# Antibody Fv variants against NATD1

The target is protein NATD1 from Panagrolaimidae, a family of nematodes.

Target sequence: MARSVQHCGRTMKFFIDMNGKESILEYRKVSNAVLDMFHTEVPPEHQGKGYAAQLVKEAFKYAKQHDYKVIPSCSYVVKYAKEMATPEEKSLIEDGDRKFPN

Starting Fv: VH: QVQLVQSGAEVKKPGASVKVSCKASGYTFTDDGMNWMRQAPGQGLEWMGWIYPYTGDTTYADKFQGRVTFTLDTSISTAYMELSRLRSDDTAVYYCAREIVLNYRNAGVVDIWGQGTLVTVSS VL: DVVMTQSPLSLPVTLGQPASISCRSSQSVLDRLGYNALHWYLQKPGQSPQLLIYLASNRASGVPDRFSGSGSGTDFTLKISRVEAEDVGVYYCMQAKHEPDTFGQGTKLEIK

A model of the two together, with the target as the first chain:
């Protein structure tokens, strides 16, 4: 049964809860206008079902809604950006330089 | 220079609602998060929830879900907390407190607190 | 909810002597990026809490260097190397890794 993507803005996590086992995408705010999507995890028993893509798609929708640019630090997000992202989603991607000010 | 200034003390009867304001100054209101906490007389501190002025995202502690609402007026850099269906055990000092978001991840660093607003609930 | 247990709850100290406060969490507060979401506050009599130490070991702006924090995971310590009269109040640890955020019971520091 398909589950919707949930989001917690304070913990900076998108997630799908599958009977207590979560598929997740984590991000961090590296500036007022830039999110770094740094971690994606799908439990082994749920892999291959498109959950990682659903998480990333929802995260890009959120970034567009609030005028964020995206740094794709997680390898899955890089793959999504190259192979699956729409032109609109690609337009949100920041240059790959990941310098973070202290 | 960073300040959070809260509205004055209130006396309420059980069943009423209260709305506490928190006006921010000395920083860009939408840069950082805002927590709400309370402290009953002679007791420790209790987290009520959080709002992010930039996005309007909210999180409420389960204990208060359904009774508390956080709102904003970004044009005057002010956050509001409204607590409904008040009971005598809601008597407490209520605090707004800034959570630093830039350069810190999901770590809940609360650095500046308002002066507190005493809400007394009695019949 | 994550339970934060402080020890001692009452701490009478002679001026100029060291003080140490323990904080233990029921679950680890260490995040995926290696930060401990554990913070220390002082609430002086009649005042709002003020931040002393954030992320377990970093002093907040304006906090004297006689205050230090240490620990990781579940066990944390706040130390005051030489207690001064202005240090009187209630000290709280707080974890912010697990919602809801939870505070320790407080440690009341008094000059004896």
């Amino acid at each position: 049964m398909a589950r919707s993507v949930q989001h917690c803005g304070r913990t900076m996590k998108f997630f799908i809860d599958m009977n207590g086992k979560e598929s997740i995408l984590e991000y961090r705010k590296v500036s007022n206008a830039v999110l770094d999507m740094f971690h994606t995890e799908v439990p082994p028993e749920h892999q291959g079902k498109g959950y990682a893509a659903q998480l990333v798609k929802e995260a890009f929708k959120y970034a567009k809604q609030h005028d964020y640019k995206v740094i794709p630090s997680c390898s899955y997000v890089v793959k999504y950006a190259k192979e699956m992202a729409t032109p609109e989603e690609k337009s949100l991607i920041e240059d790959g330089d990941r310098k973070f000010p202290n | 220079q960073v300040q959070l200034v809260q509205s004055g003390a209130e006396v309420k009867k059980p069943g009423a609602s209260v709305k506490v304001s928190c006006k921010a100054s000395g920083y860009t209101f939408t840069d950082d998060g805002m927590n709400w906490m309370r402290q009953a007389p002679g007791q420790g501190l209790e987290w009520m929830g959080w709002i992010y002025p930039y996005t309007g995202d909210t999180t409420y502690a389960d204990k208060f879900q359904g009774r508390v609402t956080f709102t904003l007026d970004t044009s005057i850099s002010t956050a509001y907390m409204e607590l409904s269906r008040l009971r005598s055990d809601d008597t407490a000092v209520y605090y707004c407190a800034r959570e630093i978001v830039l350069n810190y991840r999901n770590a809940g660093v609360v650095d500046i607190w308002g002066q507190g607003t005493l809400v007394t609930v009695s019949s | 909810d994550v339970v934060m247990t402080q020890s001692p709850l009452s701490l009478p100290v002679t001026l100029g002597q060291p003080a140490s406060i323990s904080c233990r969490s029921s679950q680890s507060v260490l995040d995926r990026l290696g930060y401990n979401a554990l913070h220390w506050y002082l609430q002086k009599p009649g005042q709002s809490p003020q931040l002393l130490i954030y992320l377990a070991s970093n002093r907040a702006s304006g906090v004297p260097d006689r205050f230090s924090g240490s620990g990781s995971g579940t066990d944390f310590t706040l130390k005051i190397s030489r207690v001064e009269a202005e240090d009187v109040g209630v000290y709280y640890c707080m974890q912010a890794k697990h919602e809801p955020d939870t505070f320790g019971q407080g440690t009341k520091l008094e000059i004896k």

The site takes in a loop carrying Gly9, Arg10 and Thr11, strands bearing Met12, Glu26 through Ser31, Phe38, His39 and Glu41, and a helix end around Tyr62, His66 and Tyr68. It offers basic, acidic and aromatic side chains.

Binder residues are marked VH or VL, and unmarked residues belong to the target. Numbering is sequential along each chain, rather than following an antibody scheme. All structures and binding effects here are computed, and none is measured.

## Trial 1: VH Y104K and VL E99D

In the starting Fv, VH Tyr104 in CDR-H3 has no lasting contact with the target, while VL Glu99 in CDR-L3 forms a salt bridge with Arg10. In silico, the double variant's affinity improves over the start, making it the current lead.

VH Lys104 makes a backbone hydrogen bond to Arg28, and VL Asp99 only grazes the Arg10 loop. VH Val101 now rests against Met12, and VH Asn106 against Arg28 and Phe38. A better-seated CDR-H3 may explain the gain, though neither edit is isolated.

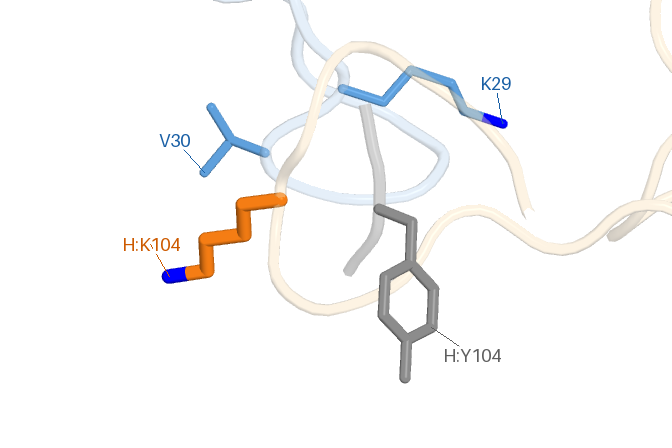
VH Y104K near Lys29 and Val30, with the old binder overlaid on the new pose, the old side chain gray, the new one orange and target residues blue. Each close-up shows one of several predicted models, with close polar atoms joined by dashes; a bond that most other predictions lack is treated as absent in the text.

## Trial 2: VL R32H

VL Arg32 in CDR-L1 forms salt bridges with Glu26 and Glu41 and hydrogen-bonds to His39. With R32H, the binder is predicted to bind less tightly, so the current lead stands.

Histidine hydrogen-bonds to Glu26 and lies against His39, but the salt bridges disappear. A shorter, mostly neutral side chain probably suits this acidic patch less well.

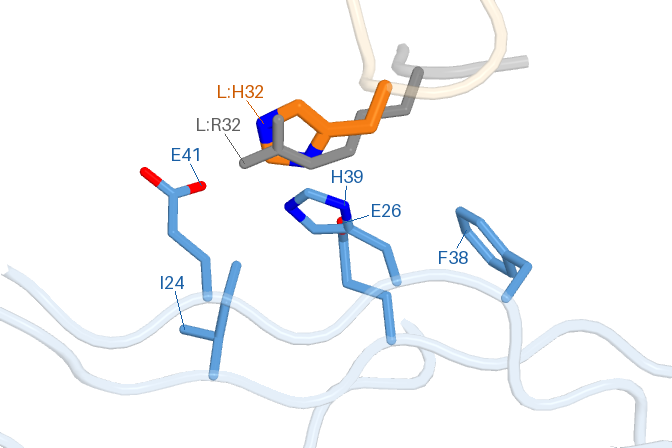
VL R32H among Ile24, Glu26, Phe38, His39 and Glu41.

## Trial 3: VH R105Q

VH Arg105 in CDR-H3 only brushes Met12, Arg28 and Lys29. Modeling suggests that the binder gains affinity upon R105Q, and the edit is carried forward.

Glutamine touches the same residues just as lightly, so the contacts do not explain the gain. Removing a positive charge near Arg28 and Lys29 may ease repulsion.

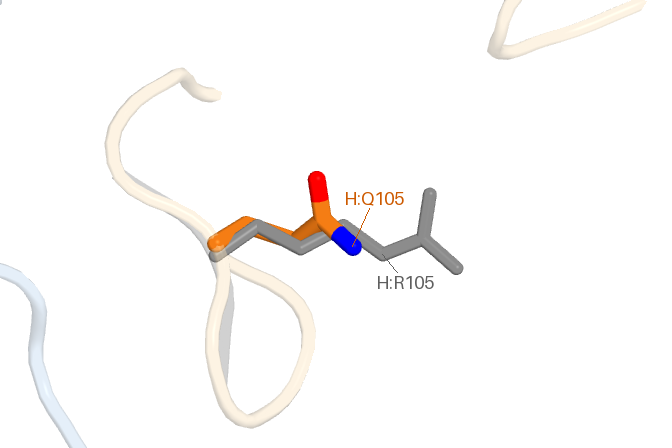
VH R105Q, with no target residue close enough to draw.

## Trial 4: VH Y54E and VL D99G

VH Tyr54 in CDR-H2 lies against His66 and Tyr68 and hydrogen-bonds to the His66 backbone. VL Asp99 has no persistent contact in this model. Predicted affinity for the pair is sharply down, and both edits are dropped.

The variant cannot be placed reliably on the target, so its contacts are unknown. Losing the aromatic ring or loosening CDR-L3 with glycine could each contribute.

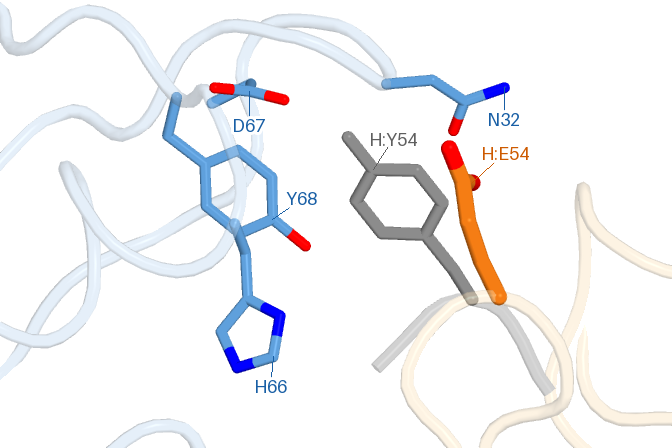
VH Y54E overlaid on the earlier pose, near Asn32, His66, Asp67 and Tyr68.

## Trial 5: VH K104E and VH N106L

VH Lys104 shares a main-chain hydrogen bond with Lys29, and VH Asn106 nestles against Met12, Arg28 and Phe38. In silico, this variant's affinity declines steeply relative to the current lead, which stays in place.

VH Glu104 gains a salt bridge with Arg28, but VH Leu106 disengages, and VH Val101 and VL Leu33 lose their packing against Met12 and Arg28, respectively. The new ion pair apparently cannot repay the lost fit.

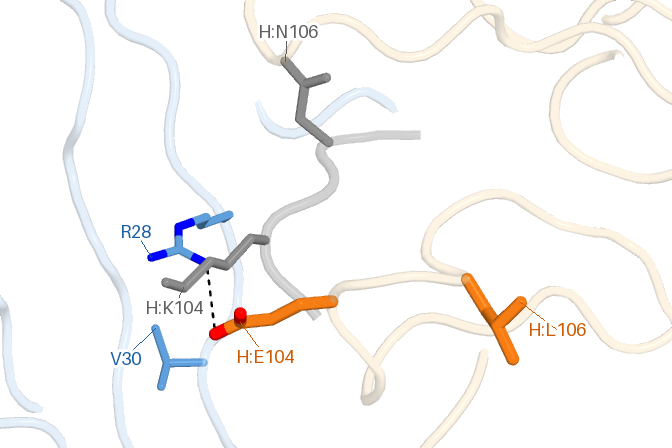
VH N106L and VH K104E near Arg28 and Val30, with the old binder overlaid on the new pose.

## Trial 6: VH Y52Q and VH Y54D

In CDR-H2, VH Tyr52 hydrogen-bonds to Lys29, while VH Tyr54 engages His66 and Tyr68. With both replaced, the binder is expected to bind less tightly, and the tyrosines are kept.

VH Gln52 scarcely reaches Lys29, and VH Asp54 only skims Tyr68. The smaller polar side chains probably leave this surface poorly covered.

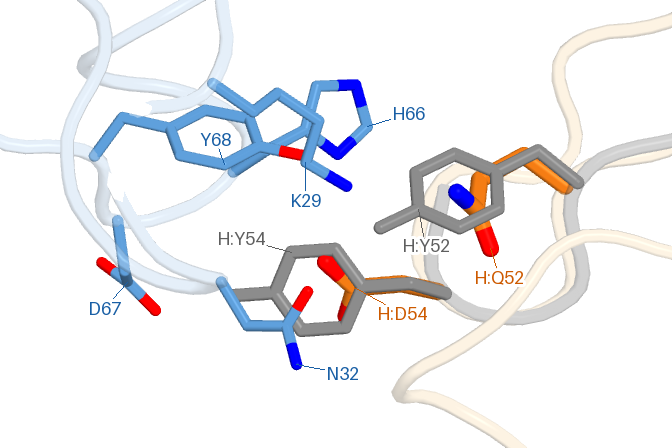
VH Y54D and VH Y52Q with Lys29, Asn32, His66, Asp67 and Tyr68.

## Trial 7: VL R32F

Besides pairing with Glu26 and Glu41, VL Arg32 leans on Phe38 and His39. Modeling suggests that the binder loses affinity upon R32F, so arginine stays.

Phenylalanine preserves the packing but gives up the salt bridges and the His39 hydrogen bond, although VH Asn106 picks up a bond to Glu26. Together with R32H, this suggests that the position needs charge as well as bulk.

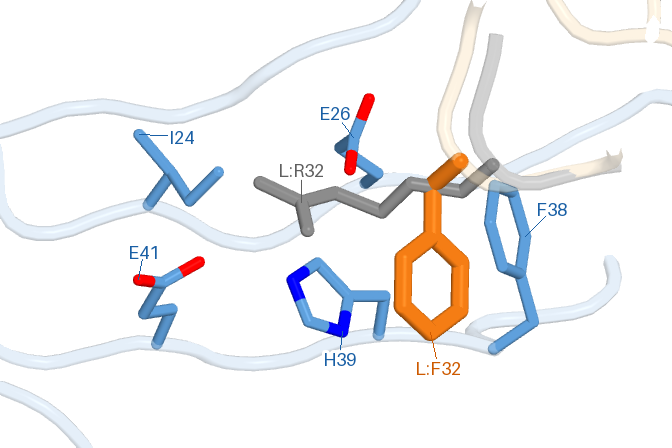
VL R32F among Ile24, Glu26, Phe38, His39 and Glu41.

## Trial 8: VH Y52E and VL L33F

VH Tyr52 hydrogen-bonds to Lys29, and VL Leu33 in CDR-L1 sits against Arg28 and Phe38. Computed affinity is down by a wide margin, and neither edit is kept.

VH Glu52 forms a salt bridge with Lys29, while VL Phe33 retains only Phe38 and VH Val101 leaves Met12. Poorer packing or the cost of stripping water from a carboxylate may outweigh the new bridge.

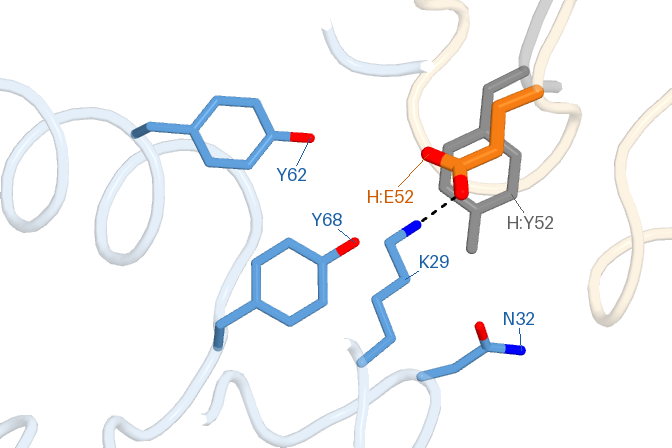
VH Y52E with Lys29, Asn32, Tyr62 and Tyr68.

## Trial 9: VH K104L and VL D101I

VH Lys104 bonds to Lys29 through the main chain, and VL Asp101 in CDR-L3 forms a salt bridge with Arg10. In silico, the variant's affinity improves, and it becomes the current lead.

VH Leu104 makes only glancing contact, but VH Asn103 takes over the Lys29 backbone bond. VL Ile101 lies against Arg10, which has other acidic partners nearby and may benefit from a nonpolar neighbor. The share of each edit is unknown.

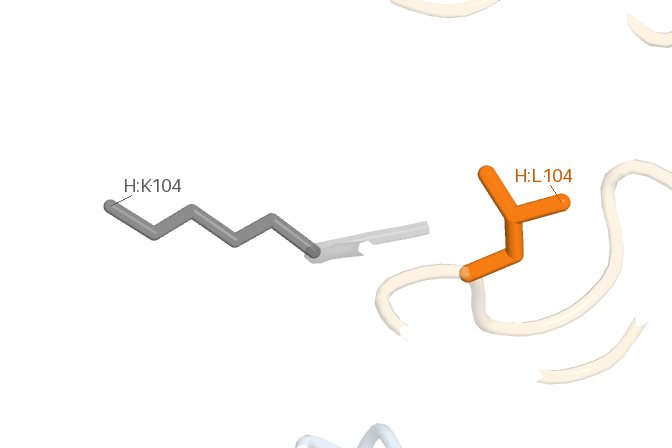
VH K104L, with the old binder overlaid on the new pose and no target residue close enough to draw.

## Trial 10: VH Y54K

VH Tyr54 now touches Tyr68 and hydrogen-bonds to the Asn32 backbone. With Y54K, the binder is predicted to bind less tightly, and the edit is discarded.

Lysine keeps these contacts, but VH Thr55 loses Tyr68 and VH Gln105 loses its bonds to the Thr11 and Met12 backbone. The rigid ring may steady the wider interface better than a flexible, charged chain.

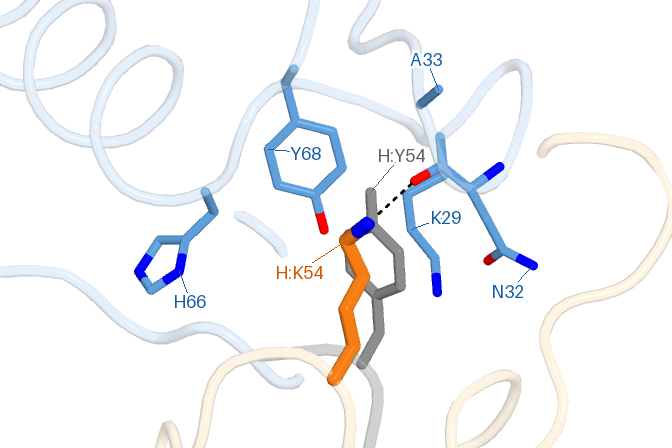
VH Y54K with Lys29, Asn32, Ala33, His66 and Tyr68.

## Trial 11: VH D31H and VH T55D

VH Asp31 in CDR-H1 hydrogen-bonds to Asn32, and VH Thr55 in CDR-H2 rests against His66 and Tyr68. Modeling suggests that the binder loses affinity with these edits, leaving the current lead unchanged.

VH His31 keeps the Asn32 bond. VH Asp55 gives up Tyr68 and bonds to Tyr62, which VH Asp57 releases. The neighboring carboxylates may be competing for the same partner.

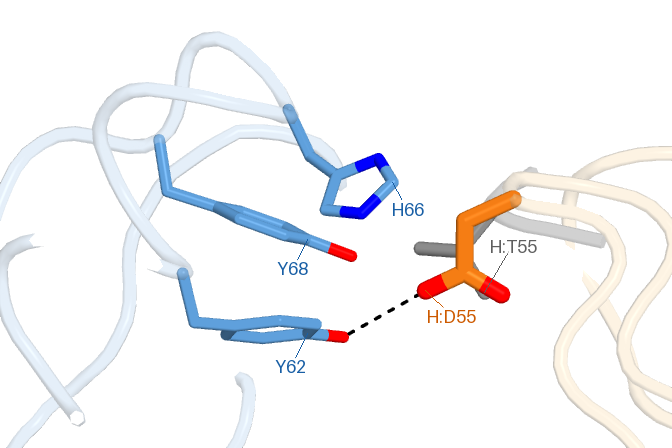
VH T55D beside Tyr62, His66 and Tyr68.

## Trial 12: VL D99N

In the current lead, VL Asp99 forms a salt bridge with Arg10. Predicted affinity for D99N is far down, so aspartate is retained.

No dependable bound structure emerges. Since asparagine is similar in size but neutral, the lost charge is the likely cause, perhaps more costly now that VL position 101 is no longer acidic.

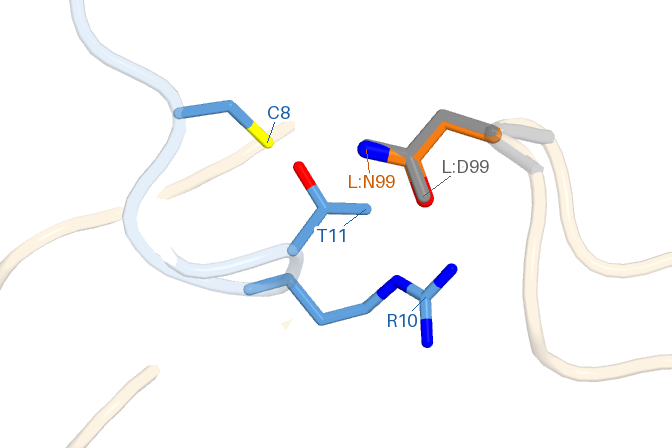
VL D99N overlaid on the earlier pose, near Cys8, Arg10 and Thr11.

## Trial 13: VH Q105P and VL A96L

VH Gln105 now hydrogen-bonds to Glu26 and the backbone of Thr11 and Met12, and also touches Phe38. VL Ala96 in CDR-L3 bonds to Arg10 through its backbone. In silico, the variant's affinity declines, and neither edit is carried forward.

VL Leu96 preserves the backbone bond, whereas VH Pro105 keeps only the Phe38 contact. Proline cannot donate hydrogen bonds and restricts the loop, a plausible cause that this pair does not isolate.

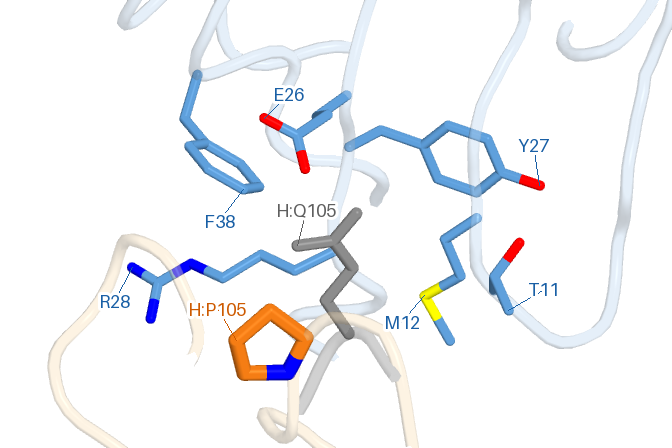
VH Q105P with Thr11, Met12, Glu26, Tyr27, Arg28 and Phe38.

## Trial 14: VH D31E

VH Asp31 meets the target through its hydrogen bond to Asn32. With D31E, the binder is expected to bind about as tightly, and the current lead keeps aspartate.

Glutamate maintains the bond and adds some packing against Asn32. This position seems to tolerate a longer acid without profiting from it.

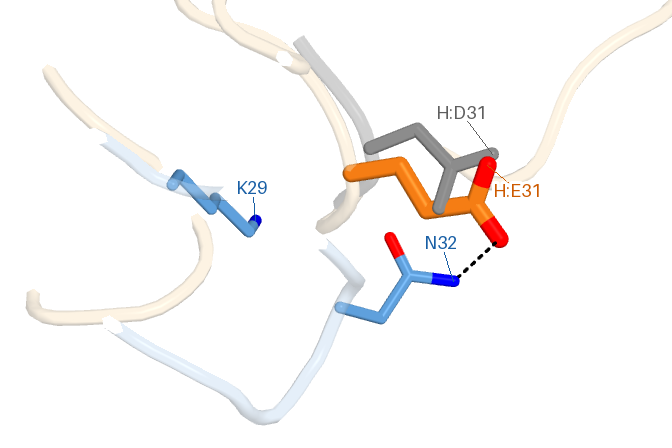
VH D31E near Lys29 and Asn32.

## Trial 15: VH L102I and VH Q105T

In CDR-H3, VH Leu102 lies against Val30 and Ser31, while VH Gln105 engages Thr11, Met12, Glu26 and Phe38. Modeling suggests that the binder gains affinity upon these edits, and both enter the current lead.

VH Ile102 only brushes Lys29, but VH Thr105 and VH Val101 make backbone hydrogen bonds to it. VH Asn103 reaches Val30 and VH Tyr54 regains His66, while VH Tyr52 leaves Lys29. CDR-H3 appears to settle along the target strand, trading side-chain bonds for main-chain pairing.

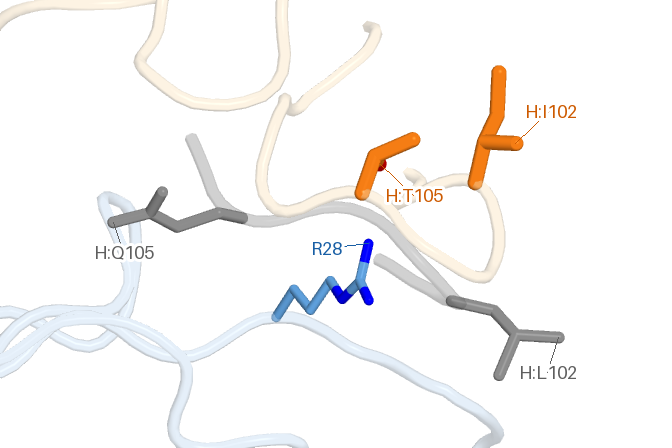
VH Q105T and VH L102I near Arg28, with the old binder overlaid on the new pose.

## Trial 16: VH T105Q

This edit returns VH Thr105, whose main chain pairs with Lys29, to glutamine while keeping VH Ile102. Computed affinity is down, so threonine stays.

Glutamine only grazes Met12 and Arg28, and the contacts just gained by VH Val101, VH Asn103 and VH Tyr54 vanish. This isolates a benefit of threonine in this background, perhaps because its beta-branched side chain favors an extended backbone.

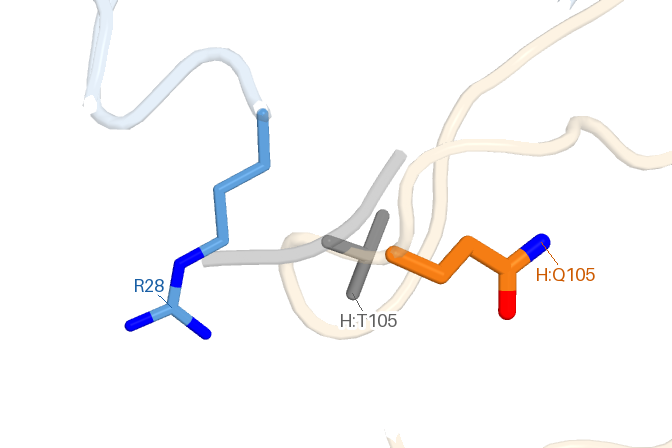
VH T105Q beside Arg28.

## Trial 17: VH Y54E and VL L33Y

VH Tyr54 engages His66 and Tyr68, and VL Leu33 touches Arg28 and Phe38. In silico, the variant's affinity falls far below that of the current lead, and both edits are set aside.

VL Tyr33 keeps its packing and adds a hydrogen bond to Arg28. VH Glu54 disengages, however, and VH Val101 and VH Asn103 lose Lys29 and Val30, respectively. Given the other replacements of VH Tyr54, the missing ring is the likelier cause.

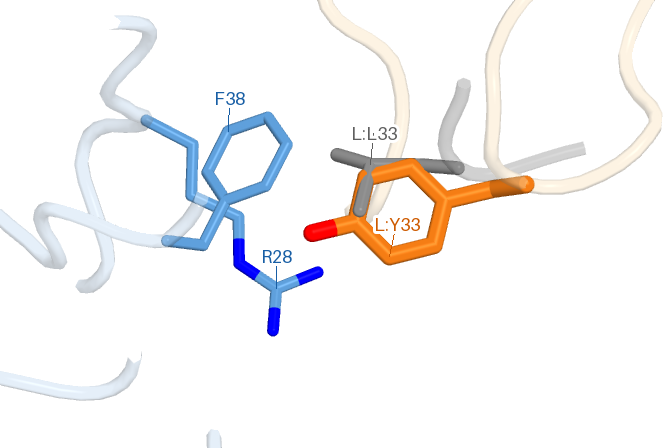
VL L33Y beside Arg28 and Phe38.

## Trial 18: VH W50D

VH Trp50 in CDR-H2 covers Gly9 and Arg10. With W50D, the binder is predicted to bind much less tightly, and tryptophan is kept.

Aspartate touches Arg10 without forming a salt bridge, the Gly9 contact goes, and VH Glu99 loses its own bridge to Arg10. The broad indole probably holds the arginine in position for its acidic partners.

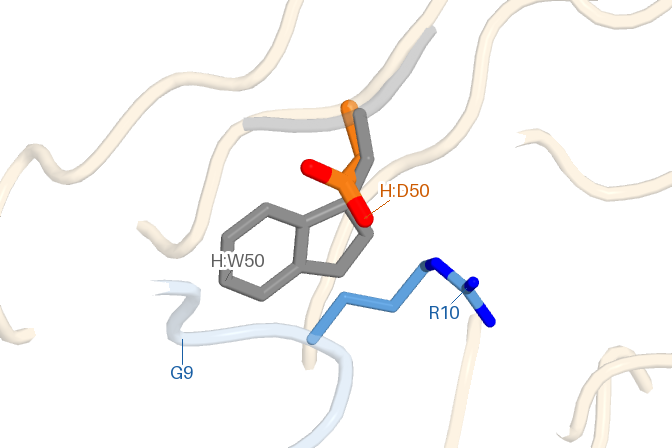
VH W50D beside Gly9 and Arg10.

## The resulting design and what the target wants

The best design comes from trial 15. Relative to the start, it carries VH L102I, Y104L and R105T, plus VL E99D and D101I. Its predicted binding is far better than the start's, and its interface is modeled with confidence.

Final Fv: VH: QVQLVQSGAEVKKPGASVKVSCKASGYTFTDDGMNWMRQAPGQGLEWMGWIYPYTGDTTYADKFQGRVTFTLDTSISTAYMELSRLRSDDTAVYYCAREIVINLTNAGVVDIWGQGTLVTVSS VL: DVVMTQSPLSLPVTLGQPASISCRSSQSVLDRLGYNALHWYLQKPGQSPQLLIYLASNRASGVPDRFSGSGSGTDFTLKISRVEAEDVGVYYCMQAKHDPITFGQGTKLEIK

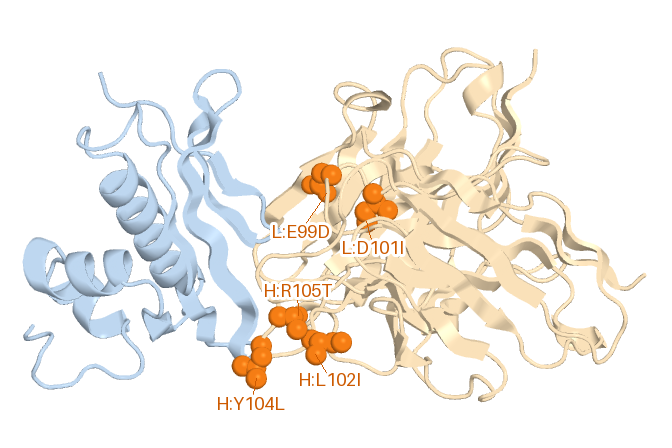
The whole final complex, with the target pale blue, the binder pale orange and side chains that differ from the start as orange spheres.

Around Arg10, the predictions favor acids at VH 99 and VL 99, backed by the ring of VH Trp50 and nonpolar contact from VL Ile101. The Glu26 and Glu41 patch prefers a long, positive side chain, as in VL Arg32. At His66 and Tyr68, the models favor aromatic VH Tyr54, with VH Thr55 alongside and VH Asp57 bonding to Tyr62.

Along Tyr27 to Val30, they favor a CDR-H3 that pairs through its backbone, using VH Val101, VH Leu104 and VH Thr105. Next to it, VH Asn106 and VL Leu33 cover Arg28 and Phe38.

The predictions argue against neutralizing VL Asp99, replacing VL Arg32 with a ring, or exchanging CDR-H2 aromatics for charged residues. Acids facing Arg28 or Lys29 also warrant caution: the variants that gain those salt bridges lose packing elsewhere and are predicted to bind far more weakly.